# Reading a minibinder's interface with a Vibrio JAB domain-containing protein

The target, a JAB domain-containing protein from Vibrio: MEIQSKDQKLSESRSWQMEFSSHQLRGLKVVLTEQAAKALCGYFQKRSDSESGGMLFGTFKDGLVEIKSISEPNFFDRRAKTRFILHKGKANKTIERFHKKGLHYLGDWHTHSEESPSPSREDINTIRSTFKESSHQLRFFIIMILSNKSLDNSYLSLTNGHREFLFNAT

The starting binder, 84 residues long: MTDEELQALVNKLAKLAAEGKYEELYDYMMGMDAKTSNAFGAYLKKNKPKIYQALKDAINSDENKDDPVAQFKGFYEALKGELQ

Predicted starting complex, target first:
Amino acid sequence: MEIQSKDQKLSESRSWQMEFSSHQLRGLKVVLTEQAAKALCGYFQKRSDSESGGMLFGTFKDGLVEIKSISEPNFFDRRAKTRFILHKGKANKTIERFHKKGLHYLGDWHTHSEESPSPSREDINTIRSTFKESSHQLRFFIIMILSNKSLDNSYLSLTNGHREFLFNAT
Amino acid sequence: MTDEELQALVNKLAKLAAEGKYEELYDYMMGMDAKTSNAFGAYLKKNKPKIYQALKDAINSDENKDDPVAQFKGFYEALKGELQ
């Protein structure tokens, strides 16, 4: 895989991408790139002892939301029994670092030990508050809750700060 | 990072704490990427258990949540002990 030709690499990269769509927002597509997907797959929750989490980074252009990278758990993040809490100071510096690379904060991810996870009310309130209270020009933020089995079964929605629009793997 | 580099980092932060430069110390910690932050935490856990515990206590505390620099006050005090 690592020594394949450019054409083979591009073809395999596209086949490893994941796409999500919503009947509620037919003009939007969310793409999880191979790089971001591989990073997330390292965090499938095998035990219920602790959650993993981080932020989603990428681009939003012409109806395409492209998740190109993630931030990963770091020592300063706080793990609660039923949720993962980003450290605000660390999160802000991480956002600045990705912004220098042309990658924008798109939303948050974390894990549940469920095959078909759904967000808690607290998960929803957190991302809605982040959307309303932060300085940004995006129409939506993403909340992704990683399945314990596969990316296909993960929960993904976009919020405008007032409601969530569910996206499904396609 | 080597243990020597991580000890140099501890010494740098301890000097900032001793000089009362808490905002600079906090900003430095926040600027460390995840790899560096995790290496620093692991180093403290192995080699500086009192400093490690003070840092973990600060991370998990709800006190001073509206003052992020002050959140780590106990950690700054523990760091000063490194220079003694």

The target site comprises loop residues E72 to F76 and H87, strand residue R78, and helical residues K88, G89, K90, K93 and R97. The binder approaches it with helices 2 to 5 and nearby loops. Every structure and every effect on binding here is computed, not measured. Each mutant is compared with the incumbent, the best design so far, and all substitutions are in the binder.

## 1. Positions 55 and 61

What happens with L to I at position 55 and S to A at position 61?

Prediction: The modelled interface improves, and this mutant becomes the incumbent. In helix 4, L55 packs against the target's F75, while I55 reaches F76 too. Position 61 only grazes the target's R78 either way, and binder D62 loses its salt bridge to that arginine. Better hydrophobic packing plausibly explains the gain, though neither substitution is tested alone.

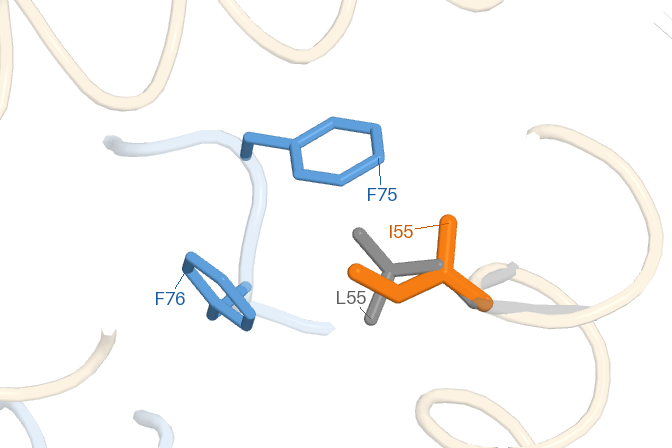
L to I at position 55 beside target F75 and F76, with the old side chain gray, the new one orange and target residues blue. Dashes in these pictures mark polar contacts in a single prediction; the text counts only contacts that most of the models share.

## 2. Positions 38 and 65

How about N to S at position 38 with K to T at position 65?

Prediction: The modelled interface deteriorates. N38, in helix 3, hydrogen-bonds to the target's backbone at P73 and F75; serine, probably too short, keeps neither bond. In the binder's loop, T65 removes a like charge near the target's K88, but any relief is insufficient.

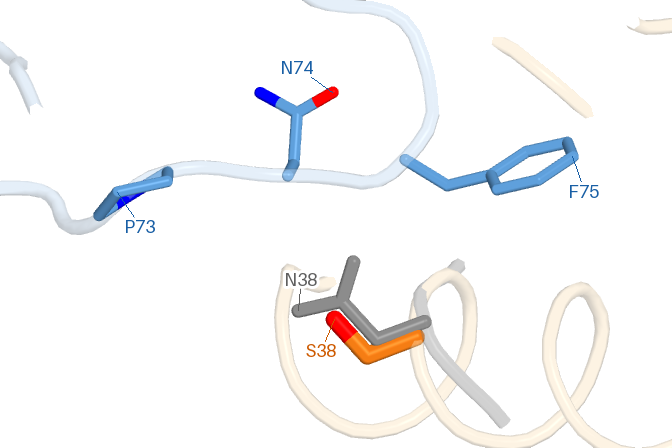
N to S at position 38, with target P73, N74 and F75.

## 3. Positions 30 and 63

What follows from M to I at position 30 and E to F at position 63?

Prediction: This pair makes the modelled interface deteriorate. From helix 2, M30 spans the target's F76, H87, G89, K90 and K93. Shorter, branched isoleucine keeps only the lysines, suggesting that reach matters. Loop position 63 rests against the target's K88 before and after.

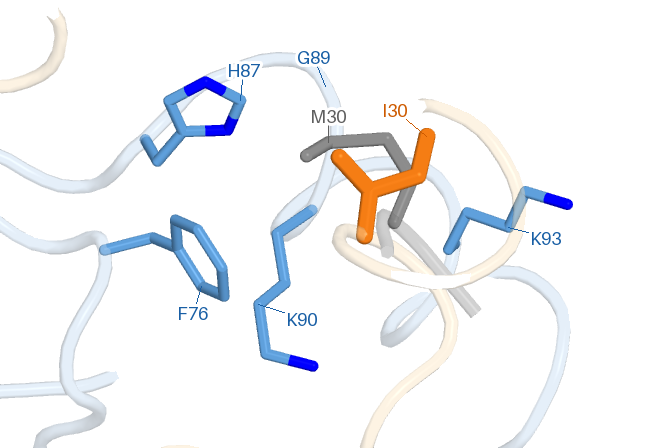
M to I at position 30, with target F76, H87 and K90.

## 4. Positions 30 and 72

And M to Q at position 30, together with F to H at position 72?

Prediction: The modelled interface deteriorates sharply. Glutamine is long but polar, and it too leaves the target's F76, H87 and G89. In helix 5, H72 gives up phenylalanine's contact with the target's F76. Both substitutions may deprive that ring of nonpolar company.

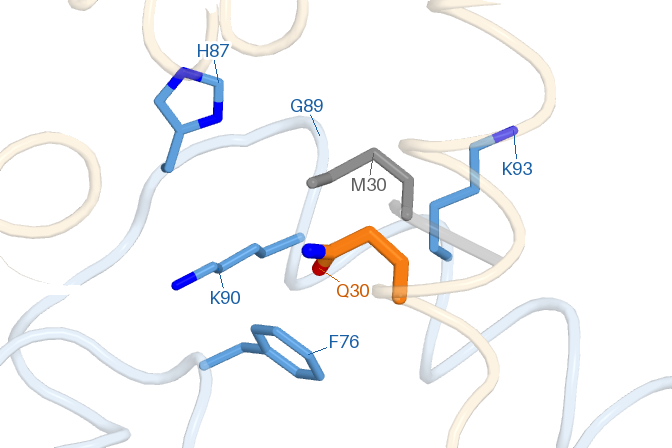
M to Q at position 30, with target F76, H87 and K90.

## 5. Positions 29 and 34

What do M to Y at position 29 and A to Q at position 34 do?

Prediction: A large deterioration of the modelled interface follows. In the incumbent, M29 of helix 2 lies against the target's F76, and A34 of helix 3 skims target residues E72 to N74. Larger side chains might crowd either spot, but the mutant has no reliable placement from which to tell.

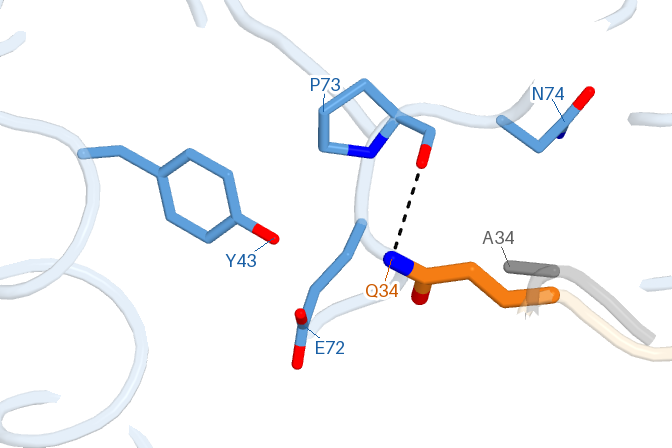
A to Q at position 34, with target E72, P73 and N74.

## 6. Positions 26 and 59

Where do Y to T at position 26 and I to W at position 59 lead?

Prediction: The modelled interface deteriorates markedly. I59, in helix 4, touches the target's F75 and F76; tryptophan trades F76 for R78, and the binder shifts. T26, in helix 2, loses only faint contacts with the target's H87 and G89, so the bulky indole is the likelier cause.

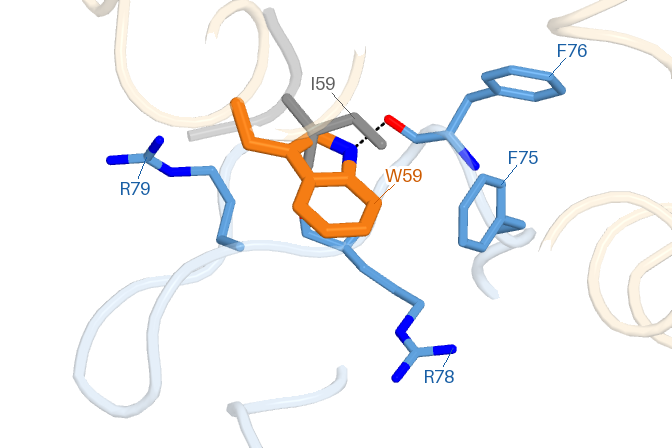
I to W at position 59 near target F75, F76 and R78, with the old binder laid onto the new pose.

## 7. Positions 60 and 71

What about N to E at position 60 and Q to T at position 71?

Prediction: Here the modelled interface improves, giving a new incumbent that also retains I55 and A61. N60, in helix 4, hardly meets the target's R78, whereas E60 forms a salt bridge with it. Binder D62 also gains a hydrogen bond to the target's H87. Position 71, in helix 5, makes no lasting contact either way, so charge pairing is the likelier explanation.

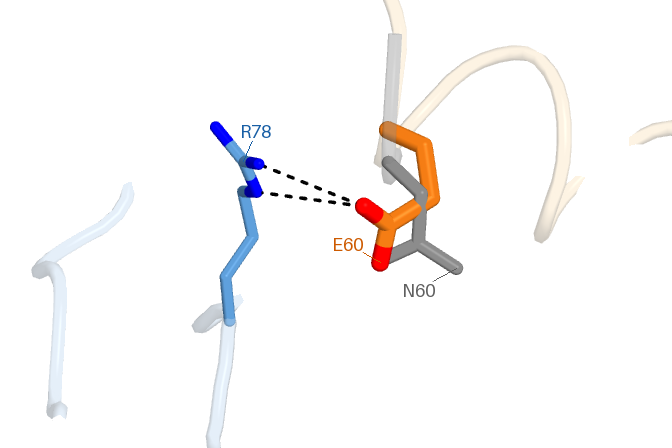
N to E at position 60, with target R78.

## 8. Positions 59 and 62

How does I to V at position 59 fare with D to L at position 62?

Prediction: The modelled interface deteriorates steeply. Valine, one carbon smaller, keeps the target's F76 but loses F75. In the binder's loop, leucine cannot replace aspartate's hydrogen bond to the target's H87 and finds no steady contact instead.

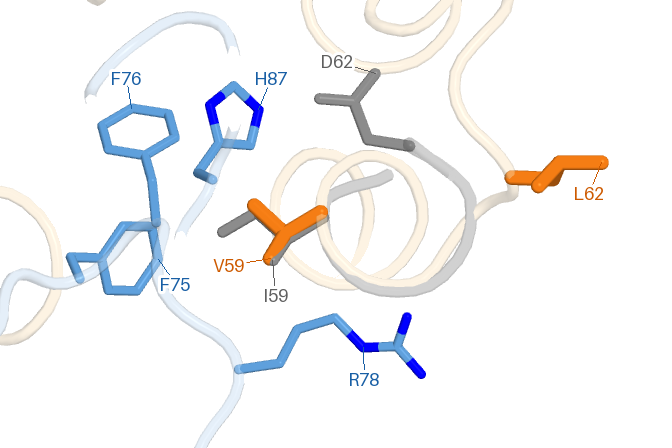
I to V at position 59 and D to L at position 62, with target F75, F76 and H87.

## 9. Positions 59 and 60

What if I to V at position 59 accompanies E to R at position 60?

Prediction: Again the modelled interface deteriorates. V59 once more misses the target's F75, and R60 replaces the salt bridge with a like charge beside the target's R78. The milder decline hints that, alongside V59, replacing D62 costs more than reversing this charge.

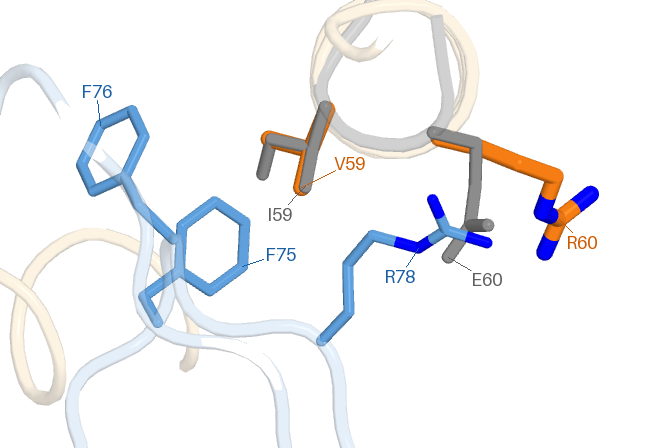
I to V at position 59 and E to R at position 60, with target F75, F76 and R78.

## 10. Positions 31 and 63

What comes of G to L at position 31 and E to Q at position 63?

Prediction: The deterioration of the modelled interface is large. L31, in helix 2, adds packing against the target's K93 and R97, but the binder shifts and M30 leaves the target's H87 and G89. Neutral Q63 loses the salt bridge that E63 makes with the target's R78 in this incumbent. Added bulk or lost charge could be responsible.

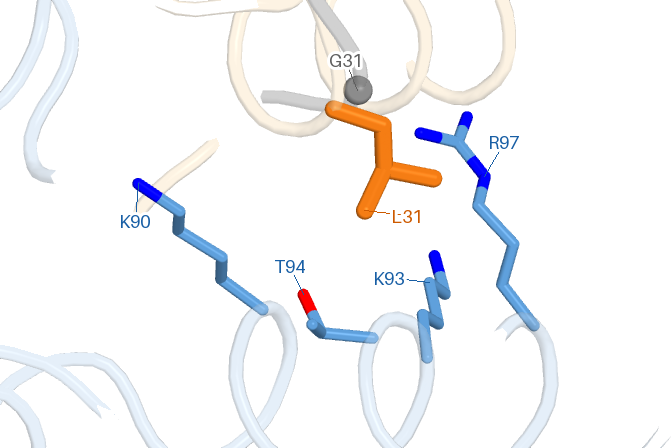
G to L at position 31 near target K93 and R97, with the old binder laid onto the new pose.

## 11. Positions 33 and 38

What is the effect of D to E at position 33 and N to Q at position 38?

Prediction: The modelled interface deteriorates greatly, although each side chain grows by just one carbon. Q38 keeps the bond to the target's P73 backbone but exchanges F75 for the target's Y43, and the pose moves. Loop residue 33 loses marginal contacts with the target's K90 and R97. As with serine, the inference is that asparagine's length suits position 38.

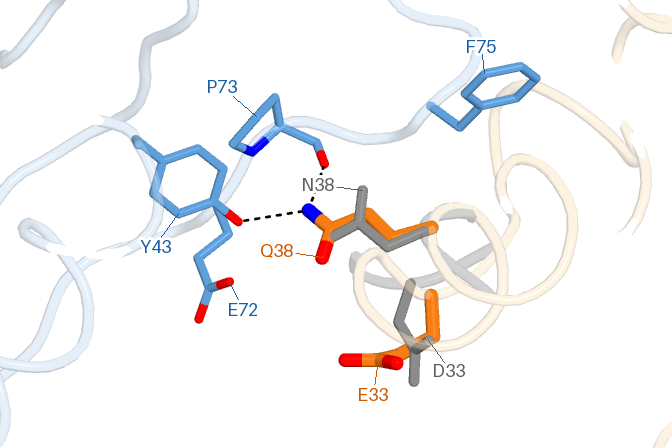
N to Q at position 38 and D to E at position 33 near target Y43, P73 and F75, with the old binder laid onto the new pose.

## 12. Positions 60 and 65

How do E to R at position 60 and K to D at position 65 combine?

Prediction: Together they make the modelled interface deteriorate. R60 again forfeits the salt bridge with the target's R78. D65 could in principle attract the target's K88, but makes no stable contact, whereas K65 packs against it despite their like charges.

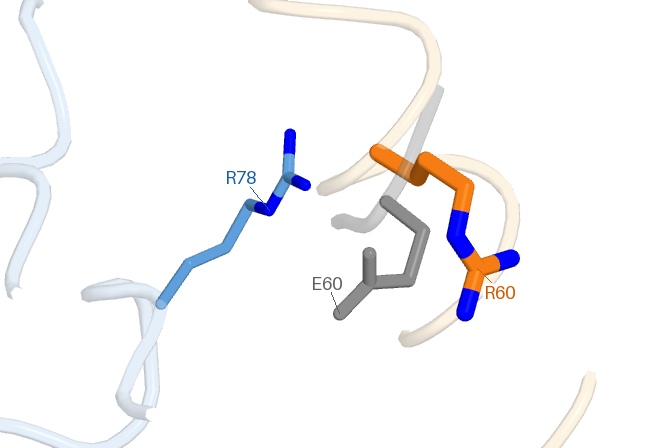
E to R at position 60, with target R78.

## 13. Positions 30 and 72

What results from M to R at position 30 and F to Y at position 72?

Prediction: The modelled interface deteriorates severely. R30 retains only the target's K90, and its positive charge probably suits this lysine-rich patch poorly. Binder Y72 adds merely a hydroxyl, yet loses contact with the target's F76.

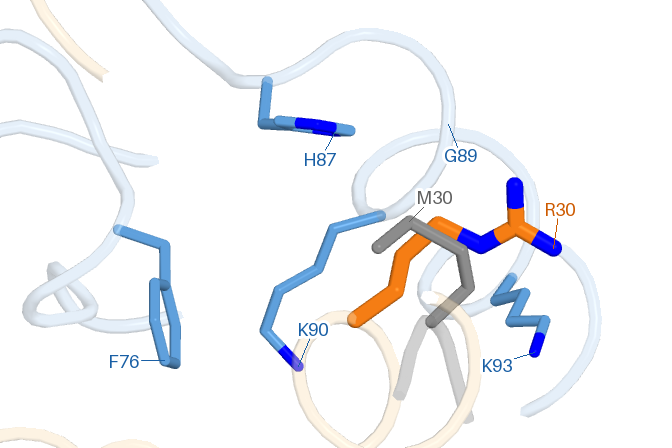
M to R at position 30, with target F76, H87 and K90.

## 14. Positions 55 and 60

What about I to M at position 55 with E to L at position 60?

Prediction: There is a pronounced deterioration in the modelled interface. M55, like the original leucine, reaches the target's F75 but not F76. L60 lies against the target's R78 without pairing with its charge. Contacts gained in both earlier improvements disappear together.

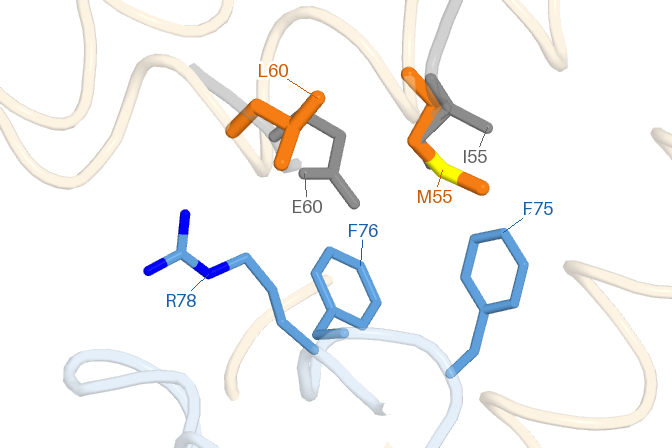
I to M at position 55 and E to L at position 60, with target F75, F76 and R78.

## 15. Positions 38 and 41

What happens with N to L at position 38 and G to R at position 41?

Prediction: The modelled interface deteriorates drastically. Leucine's side chain cannot make asparagine's hydrogen bonds, and arginine adds bulk to helix 3 where G41 brushes the target's F75. Both explanations remain conjecture, because the mutant cannot be positioned with confidence.

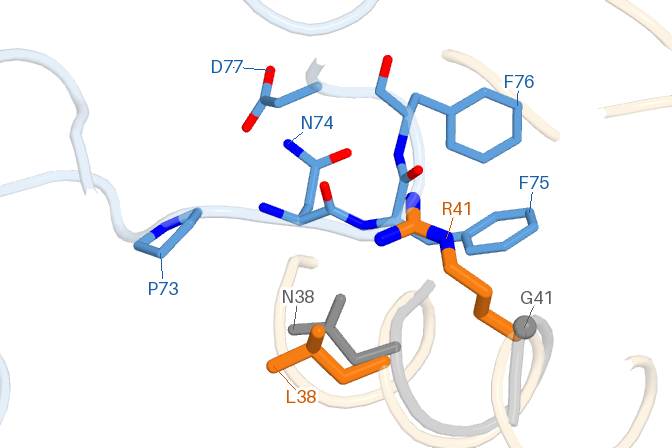
N to L at position 38 and G to R at position 41 near target P73 to D77, with the mutant laid onto the incumbent's pose.

## 16. Positions 29 and 60

How do M to D at position 29 and E to Y at position 60 play out?

Prediction: Deterioration of the modelled interface is substantial. D29 gains a salt bridge with the target's K90, but binder M32 and S37 lose their hydrogen bonds to that lysine. Y60 contacts the target's R78 and R79 without a charge pair. The new contacts apparently fail to repay the lost ones.

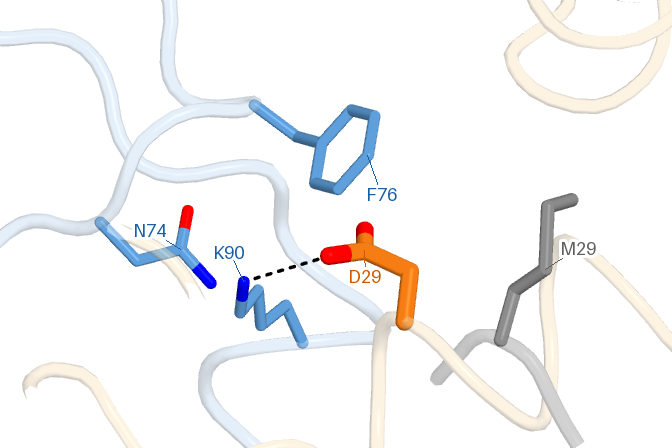
M to D at position 29, with target N74, F76 and K90.

## 17. Positions 55 and 56

What follows from I to F at position 55 and K to I at position 56?

Prediction: The modelled interface deteriorates by a wide margin. F55 still touches the target's F75 and F76, but neighbouring I56 loses lysine's packing against F75, and binder I59 leaves that ring too. Greater hydrophobicity, it seems, does not ensure a better fit.

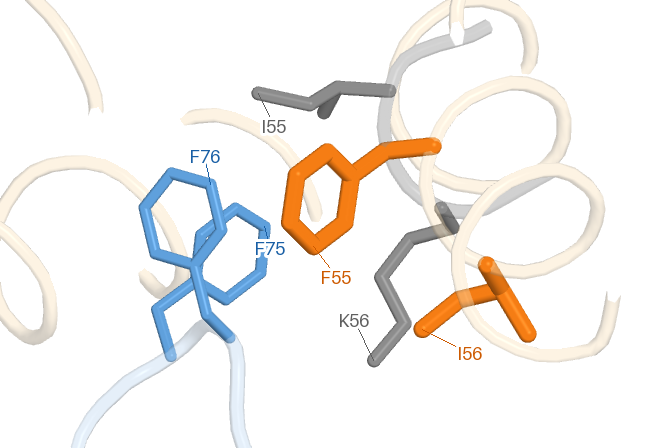
I to F at position 55 and K to I at position 56, with target F75 and F76.

## 18. Positions 34 and 59

And A to N at position 34 with I to Y at position 59?

Prediction: The modelled interface deteriorates heavily. N34 gains a hydrogen bond to the target's E72 backbone, but Y59 swaps the target's F75 for H87, and binder M29 and M30 both leave the target's F76. Like valine and tryptophan, tyrosine fails to span both phenylalanines, suggesting a need for isoleucine's shape.

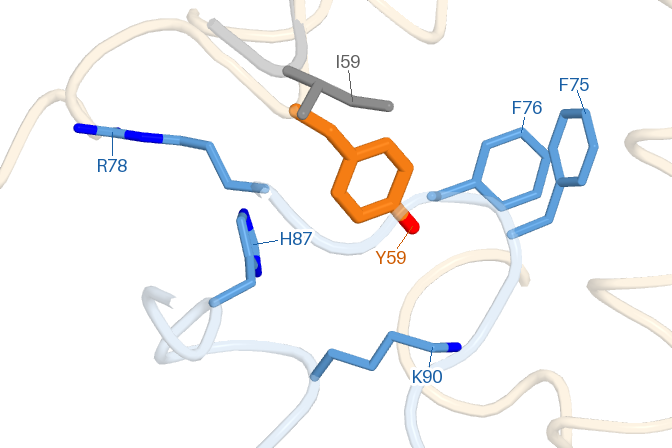
I to Y at position 59, with target F75, F76 and H87.

## What the target wants

The best design is mutant 7, which differs from the start by I55, E60, A61 and T71 and has a confidently predicted interface: MTDEELQALVNKLAKLAAEGKYEELYDYMMGMDAKTSNAFGAYLKKNKPKIYQAIKDAIEADENKDDPVATFKGFYEALKGELQ

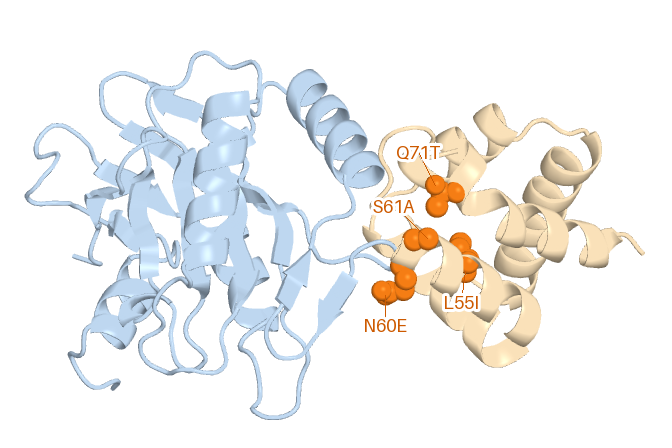
The final complex, with the target pale blue, the binder pale orange and side chains that differ from the start as orange spheres.

Because substitutions come in pairs, preferences at single positions are inferences. The predictions favor close nonpolar packing around the target's F75 and F76. Binder isoleucines 55 and 59 touch both rings, Y52 and K56 flank F75, and M29, M30, M32 and F72 surround F76. Position 30 appears to need a long, flexible, nonpolar side chain.

Around this core, the predictions favor precisely placed polar groups. Binder N38 bonds to the target's loop backbone, E60 and E63 pair with the target's R78, and D62 bonds to the target's H87. The target's K90 is held by binder S37 and the backbones of M29 and M32.

They disfavor enlarging binder positions 31, 34 and 41, placing aromatic rings at 55 or 59, adding polarity at 30 or 72, resizing N38, and removing the acids at 60, 62 and 63. A new contact seems of little value when it displaces those that anchor the binder on the target's F75, F76 and K90.